The target is the Defence against restriction A C-terminal domain-containing protein from Eubacteriales, or possibly one domain of it: MVKYYSTQRPVSPGTFSREGAGRIVNFDNKQFCEEIGRDAWGYIEHEEPLSAAQMEAYELTMGGMKKFWCVTTSVNDRGRVAANITNVIEAVCQPENSSTSTSRRDIYNDWFPSQEEAEKFVEEARQA

The starting design is a 64-residue minibinder: SKAERAEKAAKKALKQLQSLGVRGVPKFYVVVGDDDDDDDDELYVLTIDTNTGEIFIALVPDDD

Computed backbone of the complex, before any changes:
Amino acid sequence: MVKYYSTQRPVSPGTFSREGAGRIVNFDNKQFCEEIGRDAWGYIEHEEPLSAAQMEAYELTMGGMKKFWCVTTSVNDRGRVAANITNVIEAVCQPENSSTSTSRRDIYNDWFPSQEEAEKFVEEARQA
Amino acid sequence: SKAERAEKAAKKALKQLQSLGVRGVPKFYVVVGDDDDDDDDELYVLTIDTNTGEIFIALVPDDD
């Protein structure tokens, strides 16, 4: 179940797909929801993630969204390192780290849950 | 081909990002080589539009 908050109005059964629809919760009053960092009128639970288009159309915000910073590191065959923060996204959980490699170079993507940790990683990588 | 490998990586990234509820247009760098000659690689930037589901792949010139 994925939770989606309605930030503009109370949740109505006619505002979302019936397939996979679960519990609907409407608050008595608009209230601050820490999980999304803003006020909401209620939320729905859905078995499968809604598309970005559906979330926009129904004015829903996915619960549990956090910011993550991606540092991209390039290492060539002489050991030269370049590192930069290349993406800042919002997601329900941290994306998986990844890499691609050839005999000439490696490219790493490492995700961090804070800007401070990402910036520290960049600084440490550049000092190598 | 190298371009086909880059496209496959972009499609995989799109699917992962959408499953995490990501909104926006992140960019990723990947290096790809041939199975036969890993010394002849290409660097691609993958632009992933999680809002529309579109991907864009561009070769990064190797001039540095």
């Amino acid at each position: 179940m994925v939770k989606y908050y309605s930030t503009q109005r109370p949740v109505s059964p006619g505002t979302f797909s019936r397939e996979g629809a679960g519990r609907i919760v409407n608050f008595d009053n608009k209230q601050f929801c820490e999980e999304i960092g803003r006020d909401a009128w209620g939320y729905i639970e859905h078995e499968e993630p809604l598309s970005a288009a559906q979330m926009e159309a129904y004015e829903l915000t996915m619960g549990g969204m956090k910011k993550f910073w991606c540092v991209t590191t390039s290492v060539n065959d002489r050991g030269r390192v370049a590192a930069n923060i290349t993406n800042v996204i919002e997601a329900v959980c941290q994306p998986e780290n990844s890499s691609t490699s050839t005999s000439r170079r490696d490219i790493y993507n490492d995700w961090f849950p804070s800007q401070e940790e990402a910036e520290k990683f960049v600084e440490e990588a550049r000092q190598a | 081909s190298k371009a086909e490998r880059a496209e496959k990586a972009a499609k995989k990234a799109l699917k992962q990002l959408q499953s995490l509820g990501v909104r926006g247009v992140p960019k990723f760098y990947v290096v790809v080589g041939d199975d036969d000659d890993d010394d002849d690689d290409e660097l691609y930037v993958l632009t992933i539009d999680t809002n529309t589901g579109e991907i864009f792949i561009a070769l990064v010139p190797d001039d540095d």

The site consists mostly of strands. At one end, the binder's helix and following loop meet target I89, A91, V92 and P95. In the middle, its first strand runs along target T100, I107 and W111. At the other end, its aspartates face target S103, R104 and R105. All structures and binding effects here are computed predictions, not measurements. Each mutant is made from, and compared with, the best binder so far, called the reference.

What do G21I, F28L and L43Y do to the starting design? G21 grazes target M62, M65 and E90, while strand residues F28 and L43 rest on target W111 and I107, respectively.

Prediction: Affinity falls sharply, and no reliable pose emerges. Larger side chains at 21 and 43 may crowd the interface, but the three effects cannot be separated.

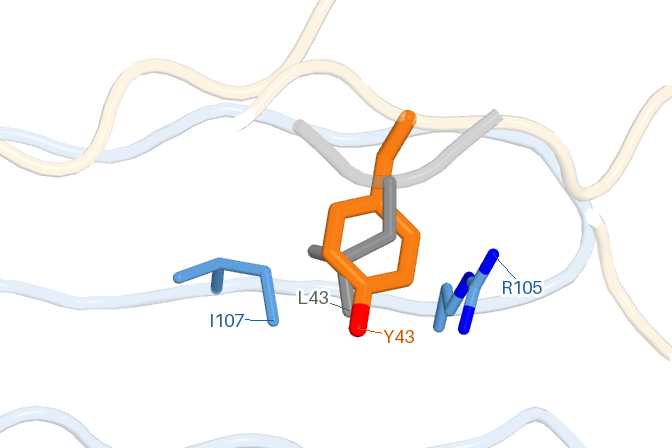
L43Y overlaid on the earlier pose, with the old side chain gray, the new one orange, and target R105 and I107 blue. Only one of the repeated predictions is pictured each time, with dashes for its possible hydrogen bonds; the text follows the consensus of the predictions, so the two can differ.

What about Y29L with D64N? Y29, in the first strand, only brushes target I107 and N109, and the terminal D64 has no lasting contact.

Prediction: Affinity rises, and this mutant becomes the reference. L29 packs against target I107, while N64 remains free. Leucine plausibly fits this hydrophobic spot better than tyrosine, although removing a charge at 64 may also contribute.

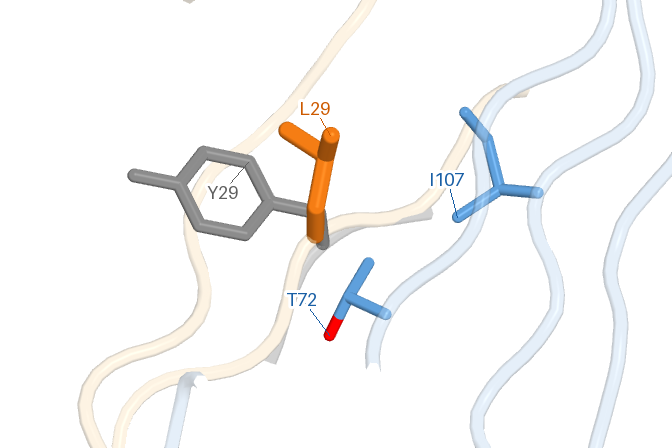
Y29L beside target T72 and I107.

How does the binder respond to A13R and P26V? Helix residue A13 makes no steady contact, and loop residue P26 lightly touches target N87 and I89.

Prediction: Affinity falls steeply, leaving no dependable pose. Arginine might disturb the helix's packing, or losing proline might loosen the loop.

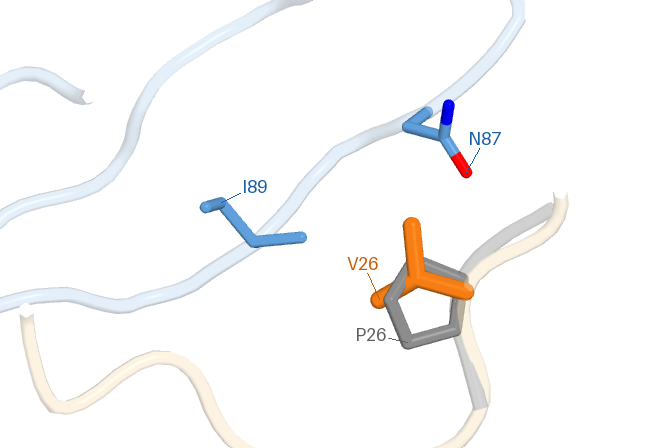
P26V overlaid on the earlier pose, near target N87 and I89.

What follows from V22A, F28I and D63P? Loop residue V22 lies against target I89 and A91, F28 against target W111, and D63 has no regular partner.

Prediction: Affinity rises, and all three mutations enter the reference. Their own contacts are light: A22 with target I89, E90 and A91, I28 with target N87, N109 and W111, and P63 with target S74. However, binder L17, L20 and R23 gain packing on target P95, C93 and M65, respectively. Smaller side chains may let the helix and loop settle closer.

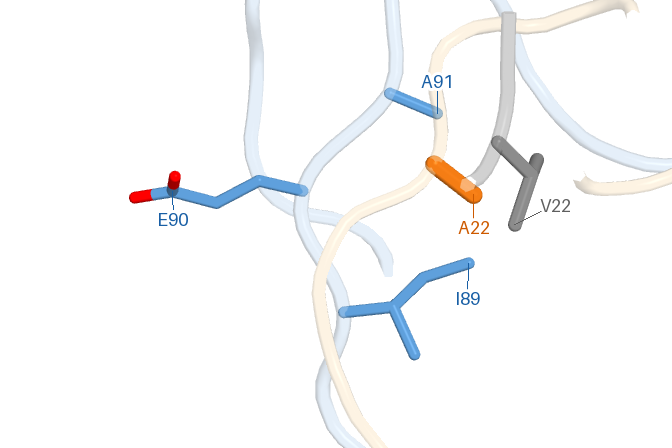
V22A beside target I89, E90 and A91.

What happens with P26V and D41Y? P26 now packs against target N87 and I89. D41, in the second strand, hydrogen-bonds to target T102 and forms salt bridges with target R104 and R105.

Prediction: Affinity falls. V26 moves to target W111, and Y41 keeps only packing on target R104. Binder D39 gains a salt bridge to that arginine, but V31 and D38 lose contacts. The loss of aspartate's polar bonds at 41 is one plausible cost.

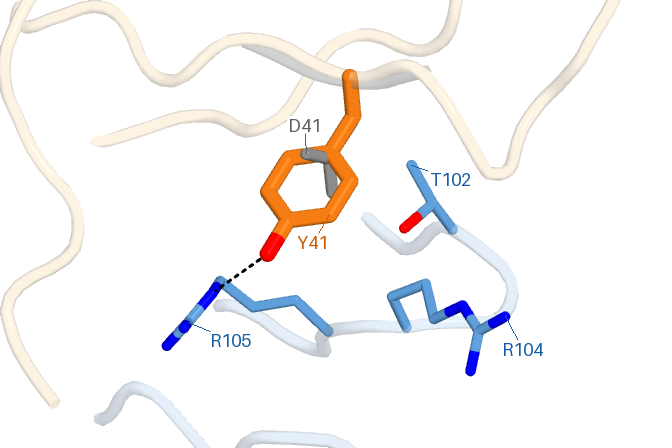
D41Y with target T102, R104 and R105.

And if D41Y comes with L17F and Q18R? In the helix, L17 touches target P95, while Q18 has no steady partner.

Prediction: Affinity is about unchanged, so the reference stays. F17 reaches target I89, P95 and W111, and Y41 lies against target T102, R104 and R105. This packing, with a new hydrogen bond from binder N64 to target R105, may offset the missing salt bridges.

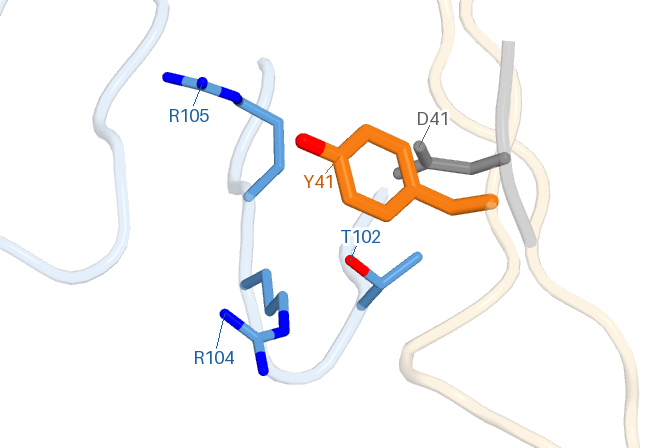
D41Y beside target T102, R104 and R105.

Where do A22F, L29M and N64R lead? A22 grazes target I89, E90 and A91. L29 now packs on target T72 and I107 and makes a backbone hydrogen bond to target N109. N64 skims target S74, N76, R80 and A82.

Prediction: There is a large fall in affinity, with no convincing pose. Phenylalanine may be too bulky at 22, though either other mutation could be responsible.

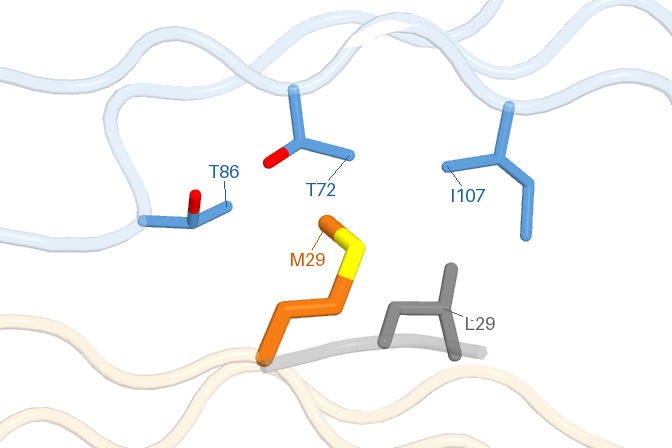
L29M with target T72, T86 and I107.

What is the effect of Q18M and I28A? Q18 does not engage the target, and I28 just reaches target N87, N109 and W111.

Prediction: Affinity falls a long way, and the binder adopts a different pose. Neither new residue holds a contact. Position 28 may need some bulk to seat the strand, even though isoleucine touches the target so lightly.

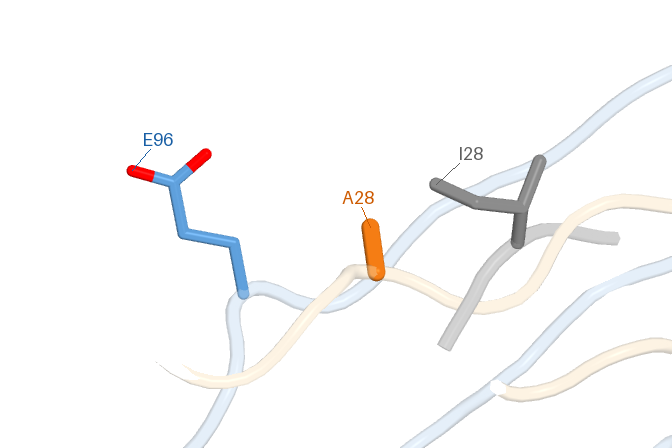
I28A near target E96, with the old binder overlaid on the new pose.

How do L20V, P26V and K27D fare? Helix residue L20 packs on target C93 and P95 and bonds backbone to backbone with target V92. P26 rests on target N87 and I89, and K27's backbone bonds to target N87.

Prediction: Affinity holds roughly level, and the mutations are not kept. V20 retains the contacts and adds a backbone bond to target C93, V26 meets target W111, and D27 preserves the bond to target N87. Bonding through the backbone may explain why 27 tolerates a charge reversal here.

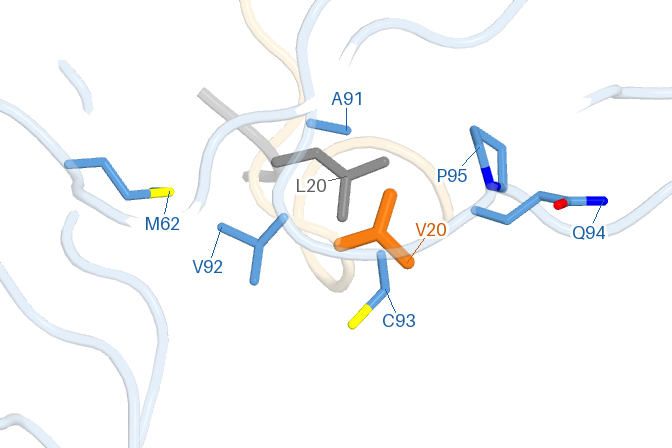
L20V among target M62, V92, C93 and P95.

What comes of S19L, I28Q and G33T? All three old residues make glancing contacts: S19 in the helix with target P49, I28 with target N87, N109 and W111, and G33 in the first strand with target T102.

Prediction: Affinity falls heavily, and the pose changes. Q28 hydrogen-bonds to target S98 and W111 and packs on target N109 and W111, while L19 and T33 lack steady contacts. New bonds in another pose need not be a gain, and 28 may prefer a hydrophobic side chain.

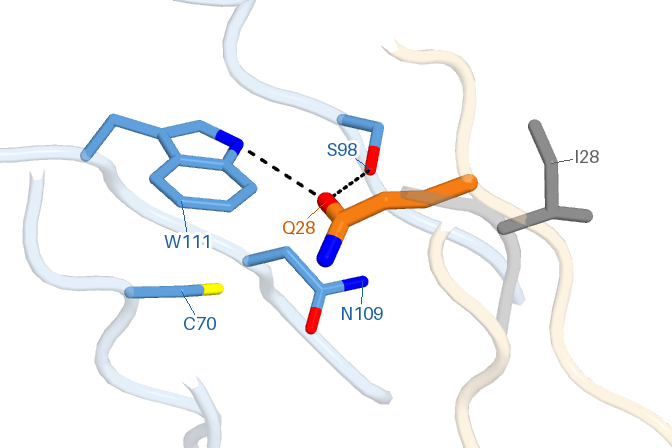
I28Q with target C70, S98, N109 and W111, the old binder overlaid on the new pose.

What if S19L comes with D38E and D41H? S19 grazes target P49, loop residue D38 packs on target T102 and hydrogen-bonds to target S103, and D41 pairs with target R104 and R105.

Prediction: Affinity falls far below the reference's, and the pose shifts. E38 forms a salt bridge with target R104, H41 makes only a backbone bond to target R105, and L19 is unengaged. Binder V31 and L43 lose packing, suggesting that the aspartates help position the strands.

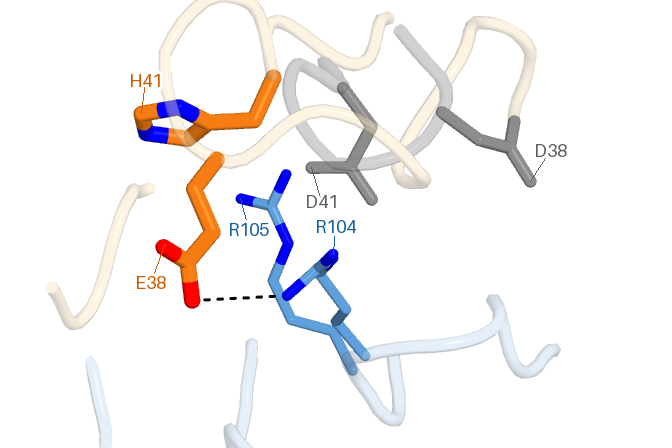
D41H and D38E near target R104 and R105, the old binder overlaid on the new pose.

How do A13R and D41Y combine? A13 has no steady contact, whereas D41 engages target T102, R104 and R105.

Prediction: Affinity falls sharply, and the binder cannot be placed reliably. Since D41Y appears in mutants with milder outcomes, suspicion rests more on A13R.

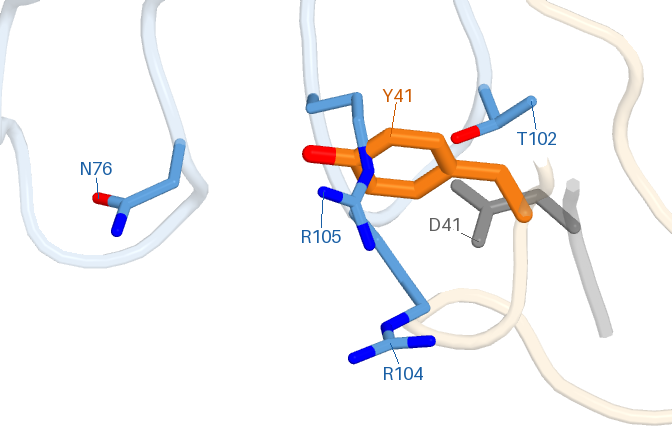
D41Y overlaid on the earlier pose, with target N76, T102, R104 and R105.

What do L17F and L20V do together? Both leucines touch target P95, and L20 also meets target V92 and C93.

Prediction: Affinity hardly moves, and the reference stands. F17 adds packing on target I89 and W111, V20 adds a backbone bond to target C93, and binder Q16 reaches target P95. The extra contacts do not explain the flat result.

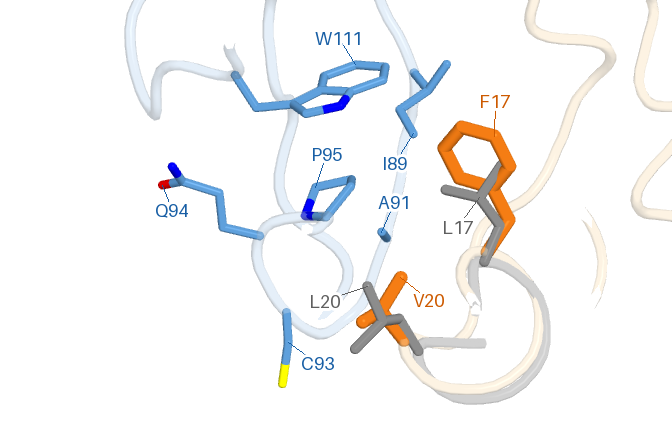
L20V and L17F near target I89, C93, P95 and W111, the old binder overlaid on the new pose.

What about the loop mutations P26S and D39K? P26 sits against target N87 and I89, and D39 hydrogen-bonds to target S103.

Prediction: The fall in affinity is large. S26 only skims proline's partners, K39 grazes target S103 and R104, and binder D38 loses a backbone bond to target S103. Reduced packing and a positive charge near the target's arginines could both contribute.

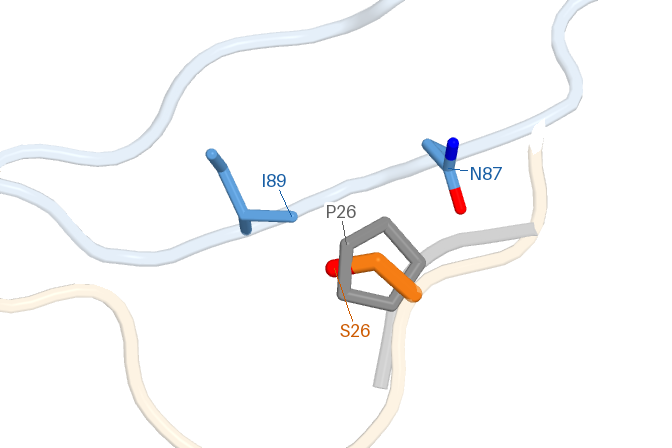
P26S beside target N87 and I89.

What results from S19R, L29Q and L43I? S19 brushes target P49, L29 packs on target T72 and I107, and L43 on target R105 and I107.

Prediction: Affinity falls steeply, without a trustworthy pose. Both leucines around target I107 change at once, and polar glutamine or differently branched isoleucine may cover it poorly.

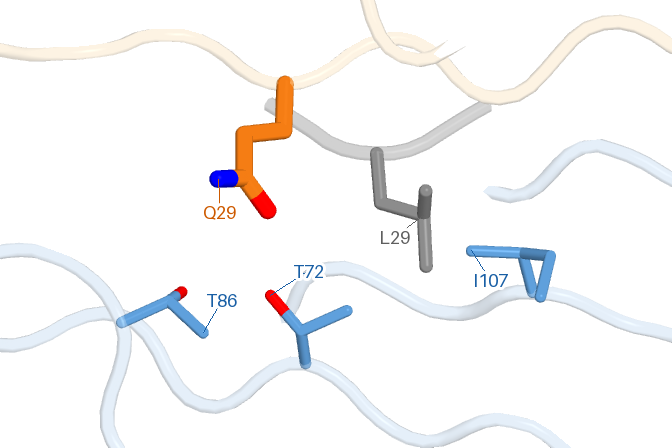
L29Q overlaid on the earlier pose, with target T72, T86 and I107.

How do A13R and P26V behave on the present reference? A13 still lacks a partner, while P26 packs on target N87 and I89.

Prediction: Again affinity falls greatly. R13 just reaches target S98, and V26 only grazes target N87 and I89. P26V is tolerated alongside L20V and K27D, so A13R is the likelier cause, though its contacts do not show why.

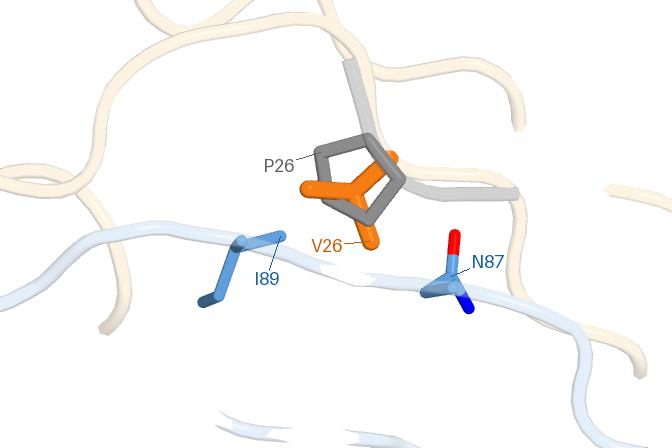
P26V beside target N87 and I89.

What happens with the neighbouring mutations P26K and K27R? P26 lies on target N87 and I89, and K27's backbone bonds to target N87.

Prediction: Affinity falls markedly, by a wide margin, and no clear pose remains. K27R is chemically conservative, so replacing rigid proline with flexible, charged lysine seems the greater disturbance.

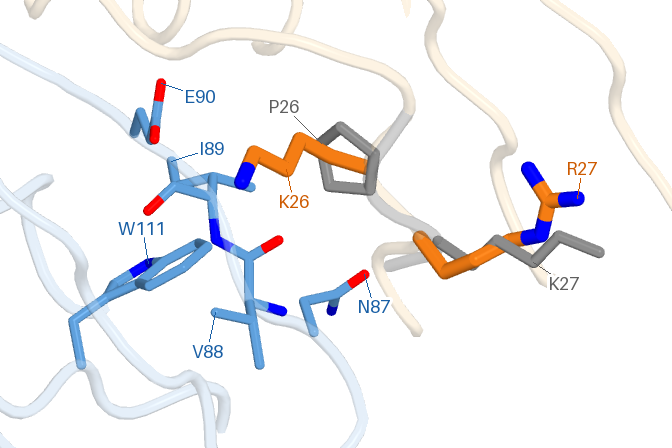
P26K and K27R overlaid on the earlier pose, near target N87, I89, E90 and W111.

Where do Q16Y, L17R and L43I take the design? Helix residue Q16 hydrogen-bonds to target E96, L17 rests on target P95, and L43 on target R105 and I107.

Prediction: Affinity falls heavily, and the placement is uncertain. Arginine may suit the nonpolar contact at 17 poorly, but L43I, shared with another much weaker-ranked mutant, is also suspect.

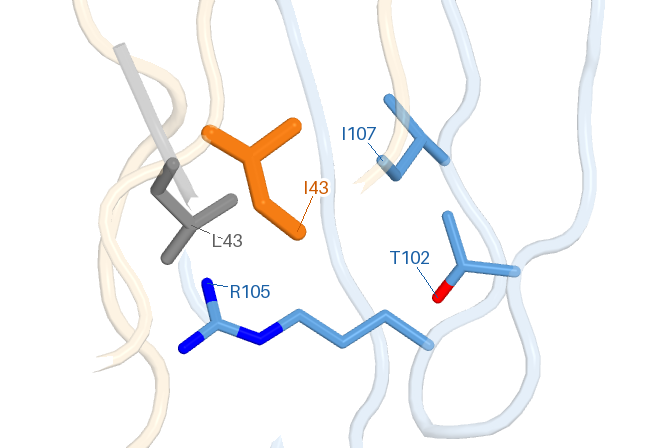
L43I with target T102, R105 and I107.

What do L20M, P26N and L43K bring? L20 meets target V92, C93 and P95, P26 meets target N87 and I89, and L43 meets target R105 and I107.

Prediction: A steep fall in affinity leaves no credible pose. Lysine would put a positive charge beside target R105 and hydrophobic I107, although the other mutations may share the blame.

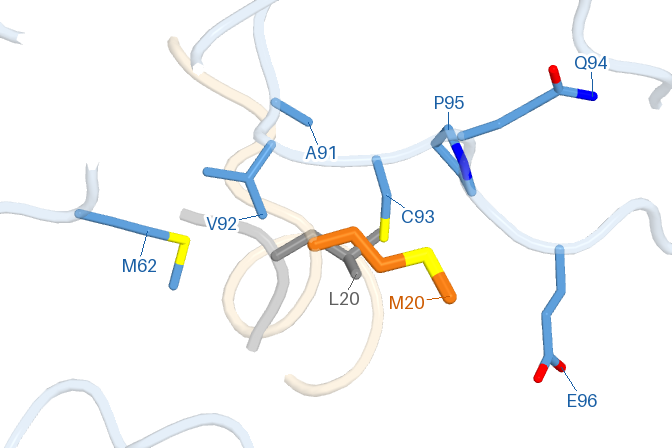
L20M overlaid on the earlier pose, among target M62, V92, C93 and P95.

The best design carries V22A, F28I, Y29L, D63P and D64N, with a confidently modelled interface and predicted affinity far above the start's: SKAERAEKAAKKALKQLQSLGARGVPKILVVVGDDDDDDDDELYVLTIDTNTGEIFIALVPDPN

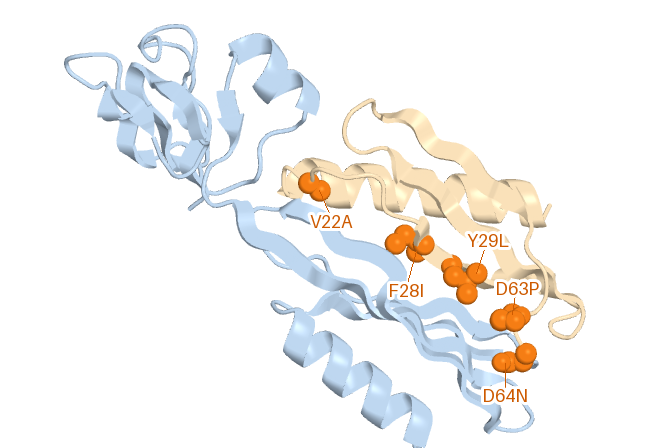
The final complex, with the target pale blue, the binder pale orange and the mutated side chains as orange spheres.

For this target, the predictions favor a hydrophobic centre, with binder L29, V31 and L43 around target I107. Backbone hydrogen bonds from binder 27, 29 and 31 to target N87, N109 and T100 hold the strand alongside. Nearby, they favor isoleucine at 28, proline at 26 against target N87 and I89, and a small residue at 22.

On the helix side, the predictions favor nonpolar residues against target P95: leucine or phenylalanine at binder 17, and leucine or valine at 20. Binder Q16 and R23 add hydrogen bonds to target E96 and E90. At the opposite end, they favor aspartates at binder 38, 39, 41 and 62, facing target T102 through R105.

They argue against arginine at binder 13, a bulky ring at 22, alanine or glutamine at 28, polar replacements at 26 or 29, positive charge at 17 or 39, and replacing L43. Because every mutation is tested in company, each of these preferences remains an inference.